The target is a DUF4258 domain-containing protein from Methanococcoides.

Target sequence: MNIKEFQELLSSIEIYDLIFTDHFKMRVEGRELKQFADIDQLHAILTTEVPKGIVNQEDNKFKIIYGINDKYDAILICAVRSESPVRISLITCIKQEANRRVK

Starting nanobody, numbered sequentially along the chain: QVQLVESGGGLVQTGGSLRLSCAASGRILGIGIIGWFRQAPGKEREFVSSIRWNFDGTFYANSVKGRFTISRDNAKNTVYLQMNSLKAEDTAVYYCAARKKARGPLDRVEEVNYWGQGTQVTVSS

Computed backbone of the complex, before any changes:
Amino acid sequence: MNIKEFQELLSSIEIYDLIFTDHFKMRVEGRELKQFADIDQLHAILTTEVPKGIVNQEDNKFKIIYGINDKYDAILICAVRSESPVRISLITCIKQEANRRVK
Amino acid sequence: QVQLVESGGGLVQTGGSLRLSCAASGRILGIGIIGWFRQAPGKEREFVSSIRWNFDGTFYANSVKGRFTISRDNAKNTVYLQMNSLKAEDTAVYYCAARKKARGPLDRVEEVNYWGQGTQVTVSS
């Protein structure tokens, strides 16, 4: 699946399409990314926020880059496990210093 | 699907302060950005301030920067506008407004998906 197809998939994503584990929750809480530790808020982020970028890594694995503020990005890594039915595994989320490139 | 209810308007003297509240209910998880517009008699509705619902980010019209502060309490699904150093020019009906997508500062009326009914703020000398 390409990036454009993935973006279309996300535009209609439902909570029941997401594989959200206790392990993922504990990992993001340990990184002070609490917005991603609540499945309802994570779903809201997926459907309301416009990413700074989306990168296809491999094997239907995607890196979604969100601008938190001027200093930090949140990078959500997920994998499309199935398209029919839709199943998206939430792998990890990393807080990273925002890119200060030309603009 | 989203209900926005403003409160906290009233009459205040120049130099005074008011705090407006906007309580959101219904399908509130569909809100990406929320804020305030105002409309003075005979004028068009204009942007005042907005705040990103999920991440950090506040936006202000130039005319209110340094005097007004927007904040949110997500546990109460409520957005606040603290208005300090009020001037006669601030007299208007203040409307809570929300957009589904968090793209940009929500500074144009045609981008608004949900409106409140408004609360009157009157600043007198």

All structures and effects described here come from computer prediction, and none has been measured.

## Round 1: L29S

L29S, in the binder's CDR1, leaves predicted binding about the same, so the starting design remains the parent. Leucine rests against target D40 and A44, whereas serine lies against H43 and A44, and binder R27 picks up a salt bridge to target E14. Either the leucine contributes little or the new contacts make up for it.

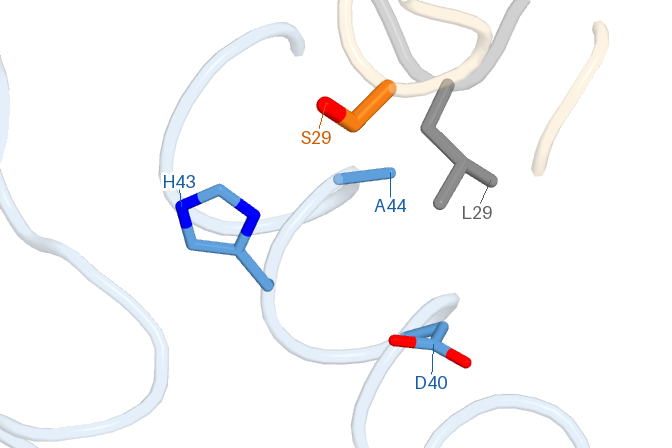
L29S beside target D40, H43 and A44, with the old side chain in gray, the new one in orange and target residues in blue. Only one of the repeated predictions is pictured each time, with dashes for its possible hydrogen bonds; only those that persist from model to model count as bonds in the text.

## Round 2: G32A/N54V/F55W

G32A/N54V/F55W brings a large predicted loss and is dropped. In the parent, G32 in CDR1 grazes target T48 and E49. In CDR2, N54 hydrogen-bonds to both, while F55 nestles among target F36, I45, E49, Y66 and I68. Valine cannot make the side-chain hydrogen bonds, and the other two changes add bulk. The variant has no reliable docked position, and the causes cannot be separated here.

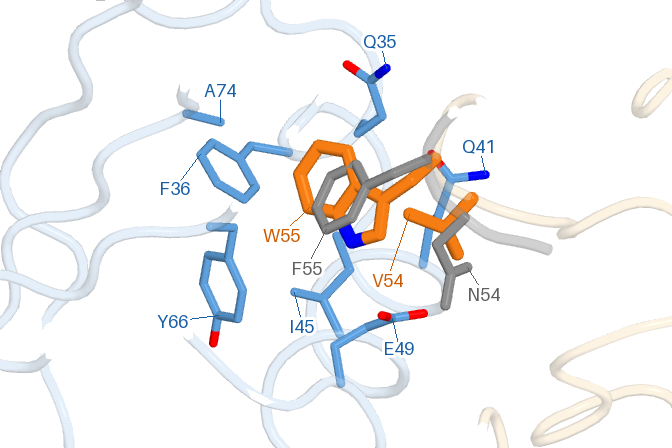
F55W and N54V with target residues including F36, I45, E49 and Y66.

## Round 3: G30L/K101N

With G30L/K101N, computed binding goes down and the parent stays. K101 in CDR3 hydrogen-bonds to the backbone of target T47 and lies along T48; the shorter asparagine only brushes T48. In CDR1, leucine loses even the faint touch G30 has with T48. Reduced reach at 101 is a plausible cause, though either change could contribute.

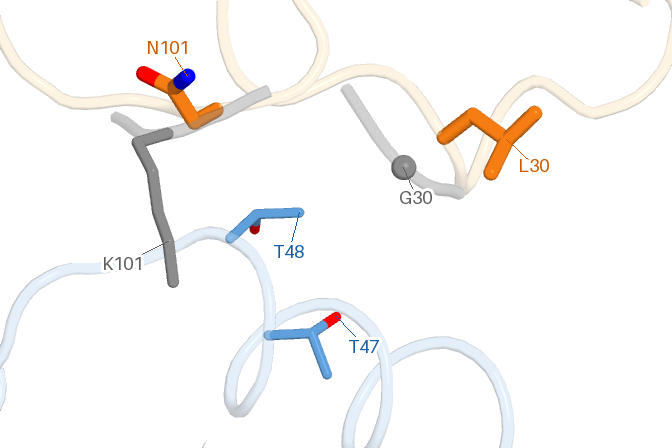
K101N and G30L near target T47 and T48.

## Round 4: F55W

F55W alone makes the design much less likely to bind, by the model, and is rejected. The phenyl ring's contacts with the largely hydrophobic patch around target F36, I45, Y66 and I68 give way to an uncertain placement of the whole binder. The larger indole probably fits this site poorly. This change would suffice to explain round 2.

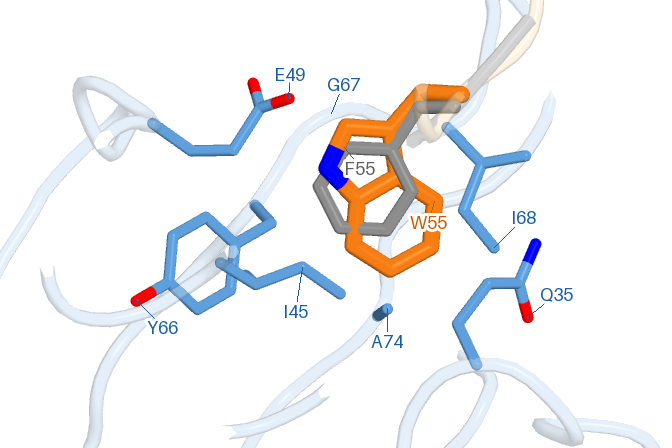
F55W among target residues including I45, E49, Y66 and I68.

## Round 5: L29I/G30M/R52Q

Predicted binding is far weaker for L29I/G30M/R52Q, which is set aside. R52 in CDR2 forms a salt bridge with target E49 and a hydrogen bond to the backbone of G67. Neutral glutamine cannot supply that charge pairing, making it the main suspect, although the two CDR1 changes may also matter. The model no longer settles on a complex.

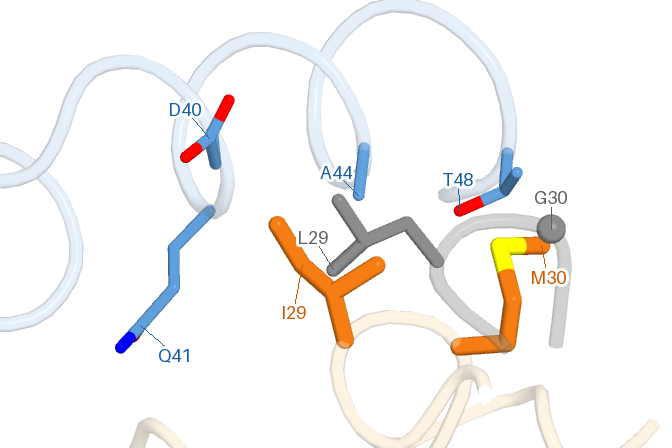
L29I and G30M beside target D40, Q41, A44 and T48.

## Round 6: N54R/F55L/D56K

N54R/F55L/D56K gives a large predicted loss and is not kept. Besides altering N54 and F55, it replaces D56, which pairs backbone to backbone with target I68 and hydrogen-bonds to N69. Two long cations and the loss of a ring plausibly disrupt this stretch of CDR2, but no dependable structure emerges to show how.

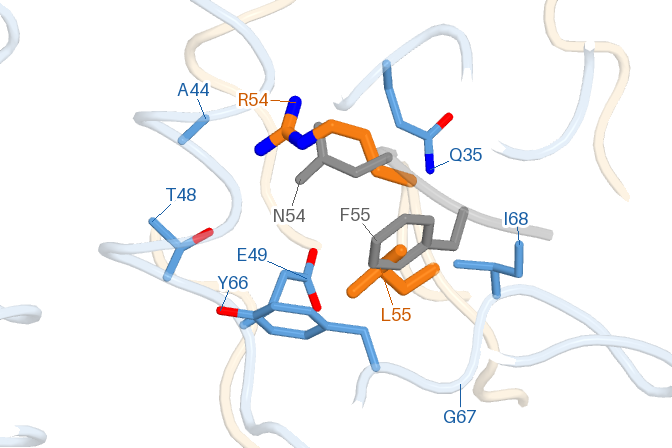
F55L and N54R with target residues including T48, E49, Y66 and I68.

## Round 7: I31V/A102F/R103M

Computed binding goes up with I31V/A102F/R103M, and this becomes the parent. In CDR3, F102 keeps alanine's backbone hydrogen bond to target T48 but not its contact with E49. M103 only grazes target V50, which arginine leans on, and V31 in CDR1 touches T48 as lightly as isoleucine does. The contacts do not explain the gain or single out a change.

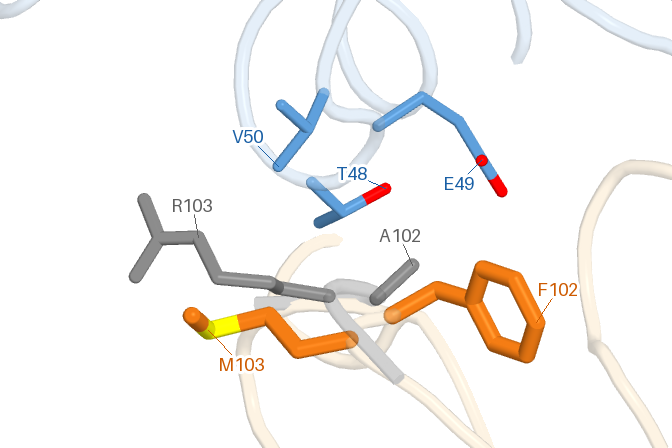
A102F and R103M beside target T48, E49 and V50.

## Round 8: G32Y

G32Y sends computed binding sharply down, so the parent stands. Glycine sits just at the edge of target T48 and E49, and with tyrosine the binder finds no convincing position. There may be no room for a ring, or CDR1 may need a backbone shape that glycine allows.

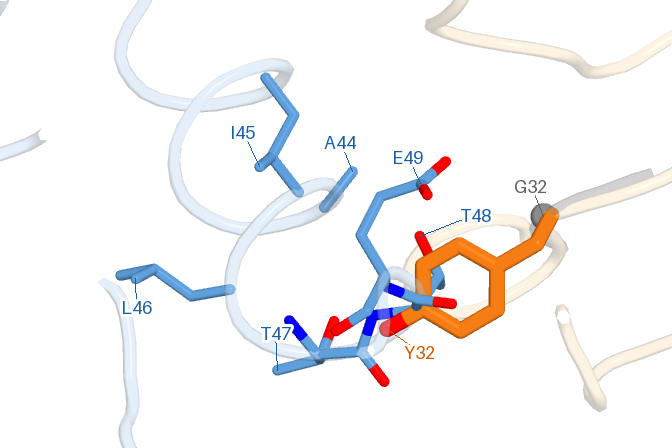
G32Y laid onto the parent's pose, near target I45, T48 and E49.

## Round 9: R27L/R52Q

R27L/R52Q is much less likely to bind, by the model, and is discarded. Binder R27 has no consistent contact with the target, whereas R52 links E49 and the G67 backbone. As in round 5, the docking becomes uncertain. The shared R52Q points to a need for the arginine, though that change is never tested alone.

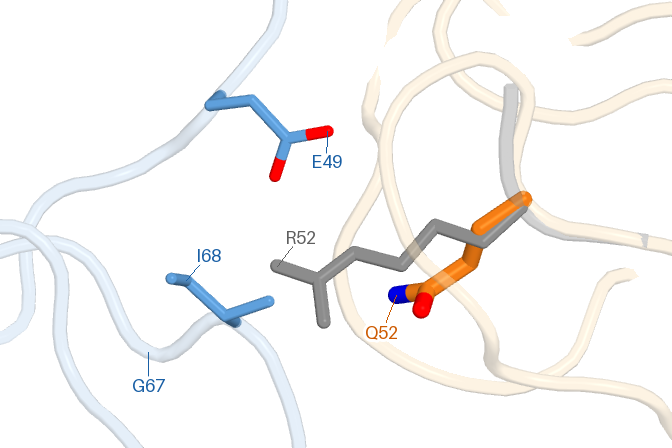
R52Q laid onto the parent's pose, with target E49, G67 and I68.

## Round 10: R27Y/L29S/V31A

A large predicted loss follows R27Y/L29S/V31A, and the parent is unchanged. S29 retains target A44 but loses D40, position 31 still skims T48, and position 27 stays clear of the target. These small differences do not account for the result. L29S is neutral in round 1, where R27 reaches target E14; tyrosine cannot form that salt bridge, so the changes may interact.

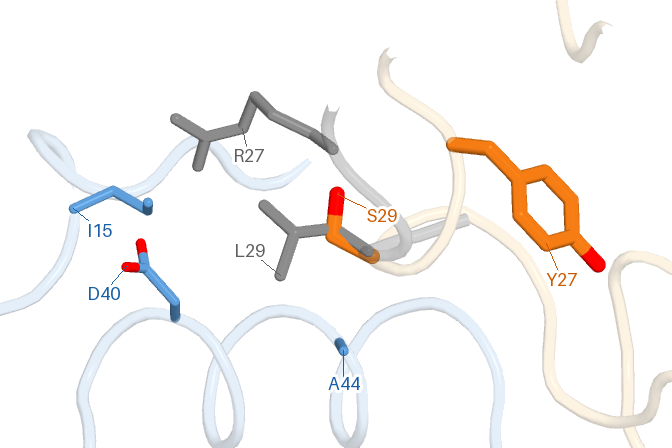
L29S and R27Y with target I15, D40 and A44.

## Round 11: F55V/K100I/F102Y

For F55V/K100I/F102Y, predicted binding is far weaker and nothing carries forward. The parent's F55 spans target Q35, F36, I45, E49, Y66 and I68, a surface valine is probably too small to cover. In CDR3, K100 lightly touches target T48 and F102 bonds to its backbone. With no trustworthy complex for the variant, their replacements cannot be judged separately.

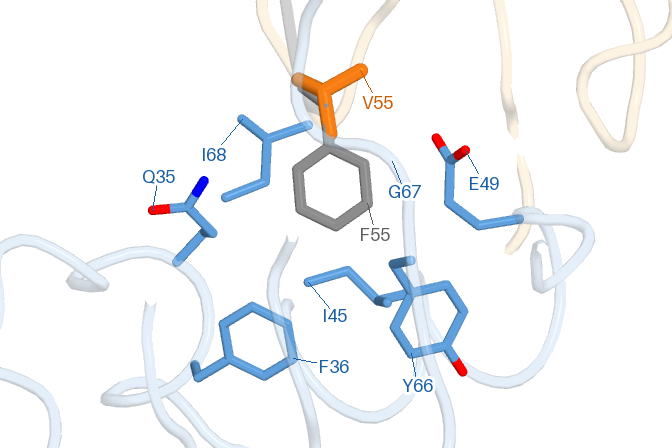
F55V laid onto the parent's pose, among target residues including F36, I45, Y66 and I68.

## Round 12: G30S

G30S is a predicted loss, so glycine stays. Both residues make only glancing contact with target T48, which leaves the result unexplained by contacts. Together with the leucine in round 3, it suggests that CDR1 benefits from glycine's backbone freedom here.

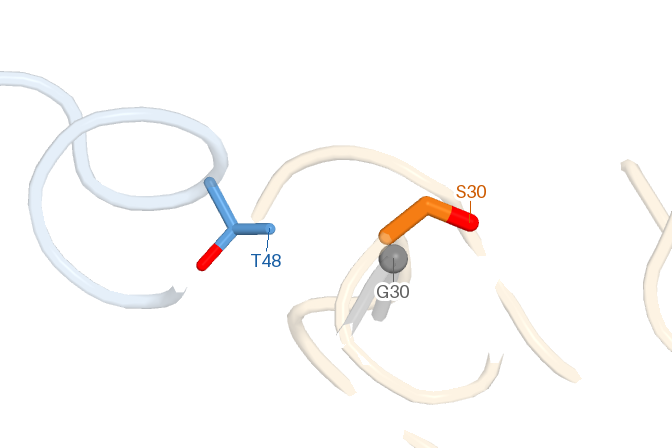
G30S next to target T48.

## Round 13: N54D/K100L

Computed binding falls steeply with N54D/K100L, and the variant is dropped. N54 hydrogen-bonds to target T48 and E49; aspartate would remove its donor group and put a negative charge beside E49. Leucine also removes the positive charge of K100, near target T48. The binder's placement becomes unreliable, with repulsion a reasonable but unproven cause.

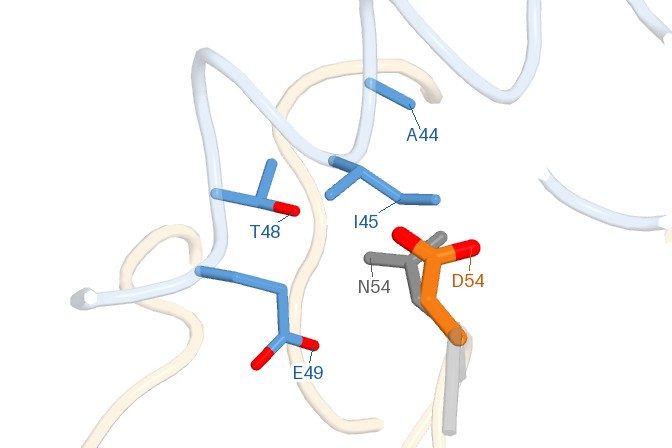
N54D laid onto the parent's pose, with target A44, I45, T48 and E49.

## Round 14: F102Y

F102Y yields a predicted gain and is adopted as the parent. The backbone hydrogen bond to target T48 persists and no new contact appears, so the contacts do not explain it. A hydroxyl may simply suit a partly exposed ring. The result suggests that round 11's loss comes from its other changes.

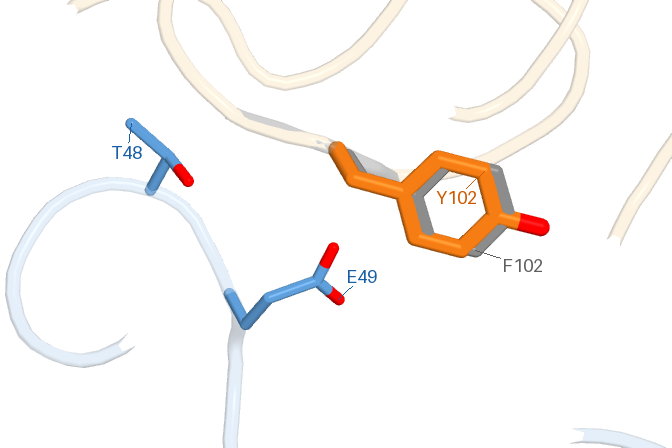
F102Y beside target T48 and E49.

## Round 15: I28T/V31I/N54Y

The model finds I28T/V31I/N54Y less likely to bind, and the parent holds. Y54 makes a backbone hydrogen bond involving target Q35 and rests on Q41, A44 and I45, but gives up asparagine's bond to T48 and contact with E49. Binder K101 also stops lying against T48, while contacts at 28 and 31 are unchanged. The new interactions appear not to repay the looser hold around T48.

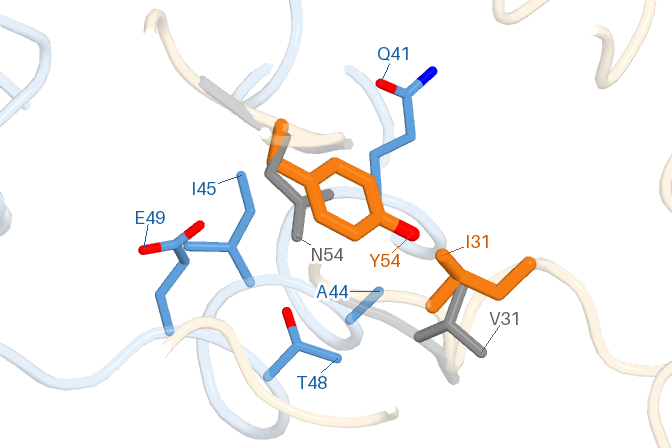
N54Y and V31I with target Q41, A44, I45, T48 and E49.

## Round 16: V31F/K100H

Predicted binding is stronger with V31F/K100H, which becomes the parent. Where lysine only brushes target T48, H100 hydrogen-bonds to the backbone of T47, joining binder K101 there. F31 touches T48 no more than valine does. The added bond is the visible explanation, but the phenylalanine could also help by supporting CDR1.

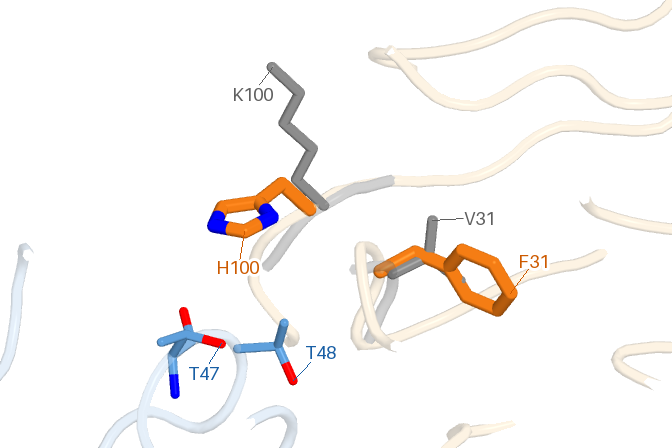
K100H and V31F near target T47 and T48.

## Round 17: F55L

F55L lowers computed binding and is not retained. Leucine keeps most of the ring's neighbors but misses target Y66. Binder N54 also loses its contacts with I45 and E49, including the hydrogen bond to E49, and a new contact between Y102 and E49 does not compensate. Phenylalanine seems both to fill the site and to position its neighbor.

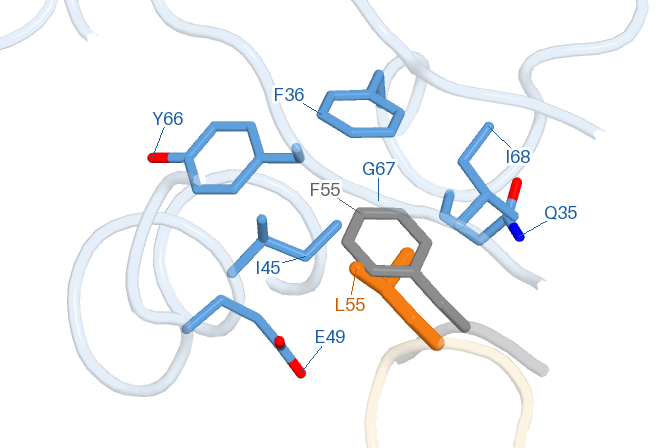
F55L among target residues including F36, I45, E49, Y66 and I68.

## The final design

The best design is the round 16 parent, carrying I31F/K100H/A102Y/R103M relative to the start. Its predicted binding is far stronger, and its interface is modelled with confidence.

Final sequence: QVQLVESGGGLVQTGGSLRLSCAASGRILGFGIIGWFRQAPGKEREFVSSIRWNFDGTFYANSVKGRFTISRDNAKNTVYLQMNSLKAEDTAVYYCAARHKYMGPLDRVEEVNYWGQGTQVTVSS

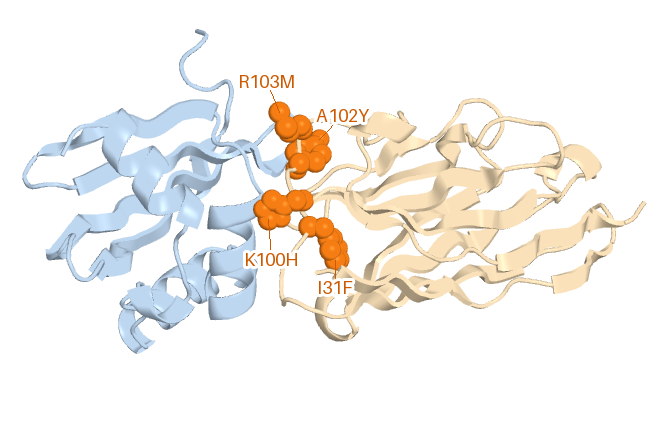
The final complex, with the target in pale blue, the binder in pale orange and side chains that differ from the start as orange spheres.

## What the target wants

The predictions favor an intact CDR2. Binder position 55 wants phenylalanine against target F36, I45, Y66 and I68: tryptophan is very costly, and leucine falls short. Around it, R52 supplies a positive charge for target E49 and hydrogen bonds to the G67 and I68 backbone, N54 offers a compact amide to T48 and E49, and D56 engages I68 and N69. Every variant altering these three residues loses predicted binding, though always alongside other changes.

In CDR3, the predictions favor hydrogen bonds to the target backbone at the end of its helix, from H100 and K101 to T47 and from the main chain of 102 to T48. Tyrosine is preferred to phenylalanine at 102. F31 and M103 arrive in favorable combinations, but their individual worth is unknown.

The model argues against replacing the glycines at binder positions 30 and 32 or resizing F55, and, less firmly, against neutralizing R52, shortening K101 or placing an acid at 54 beside target E49.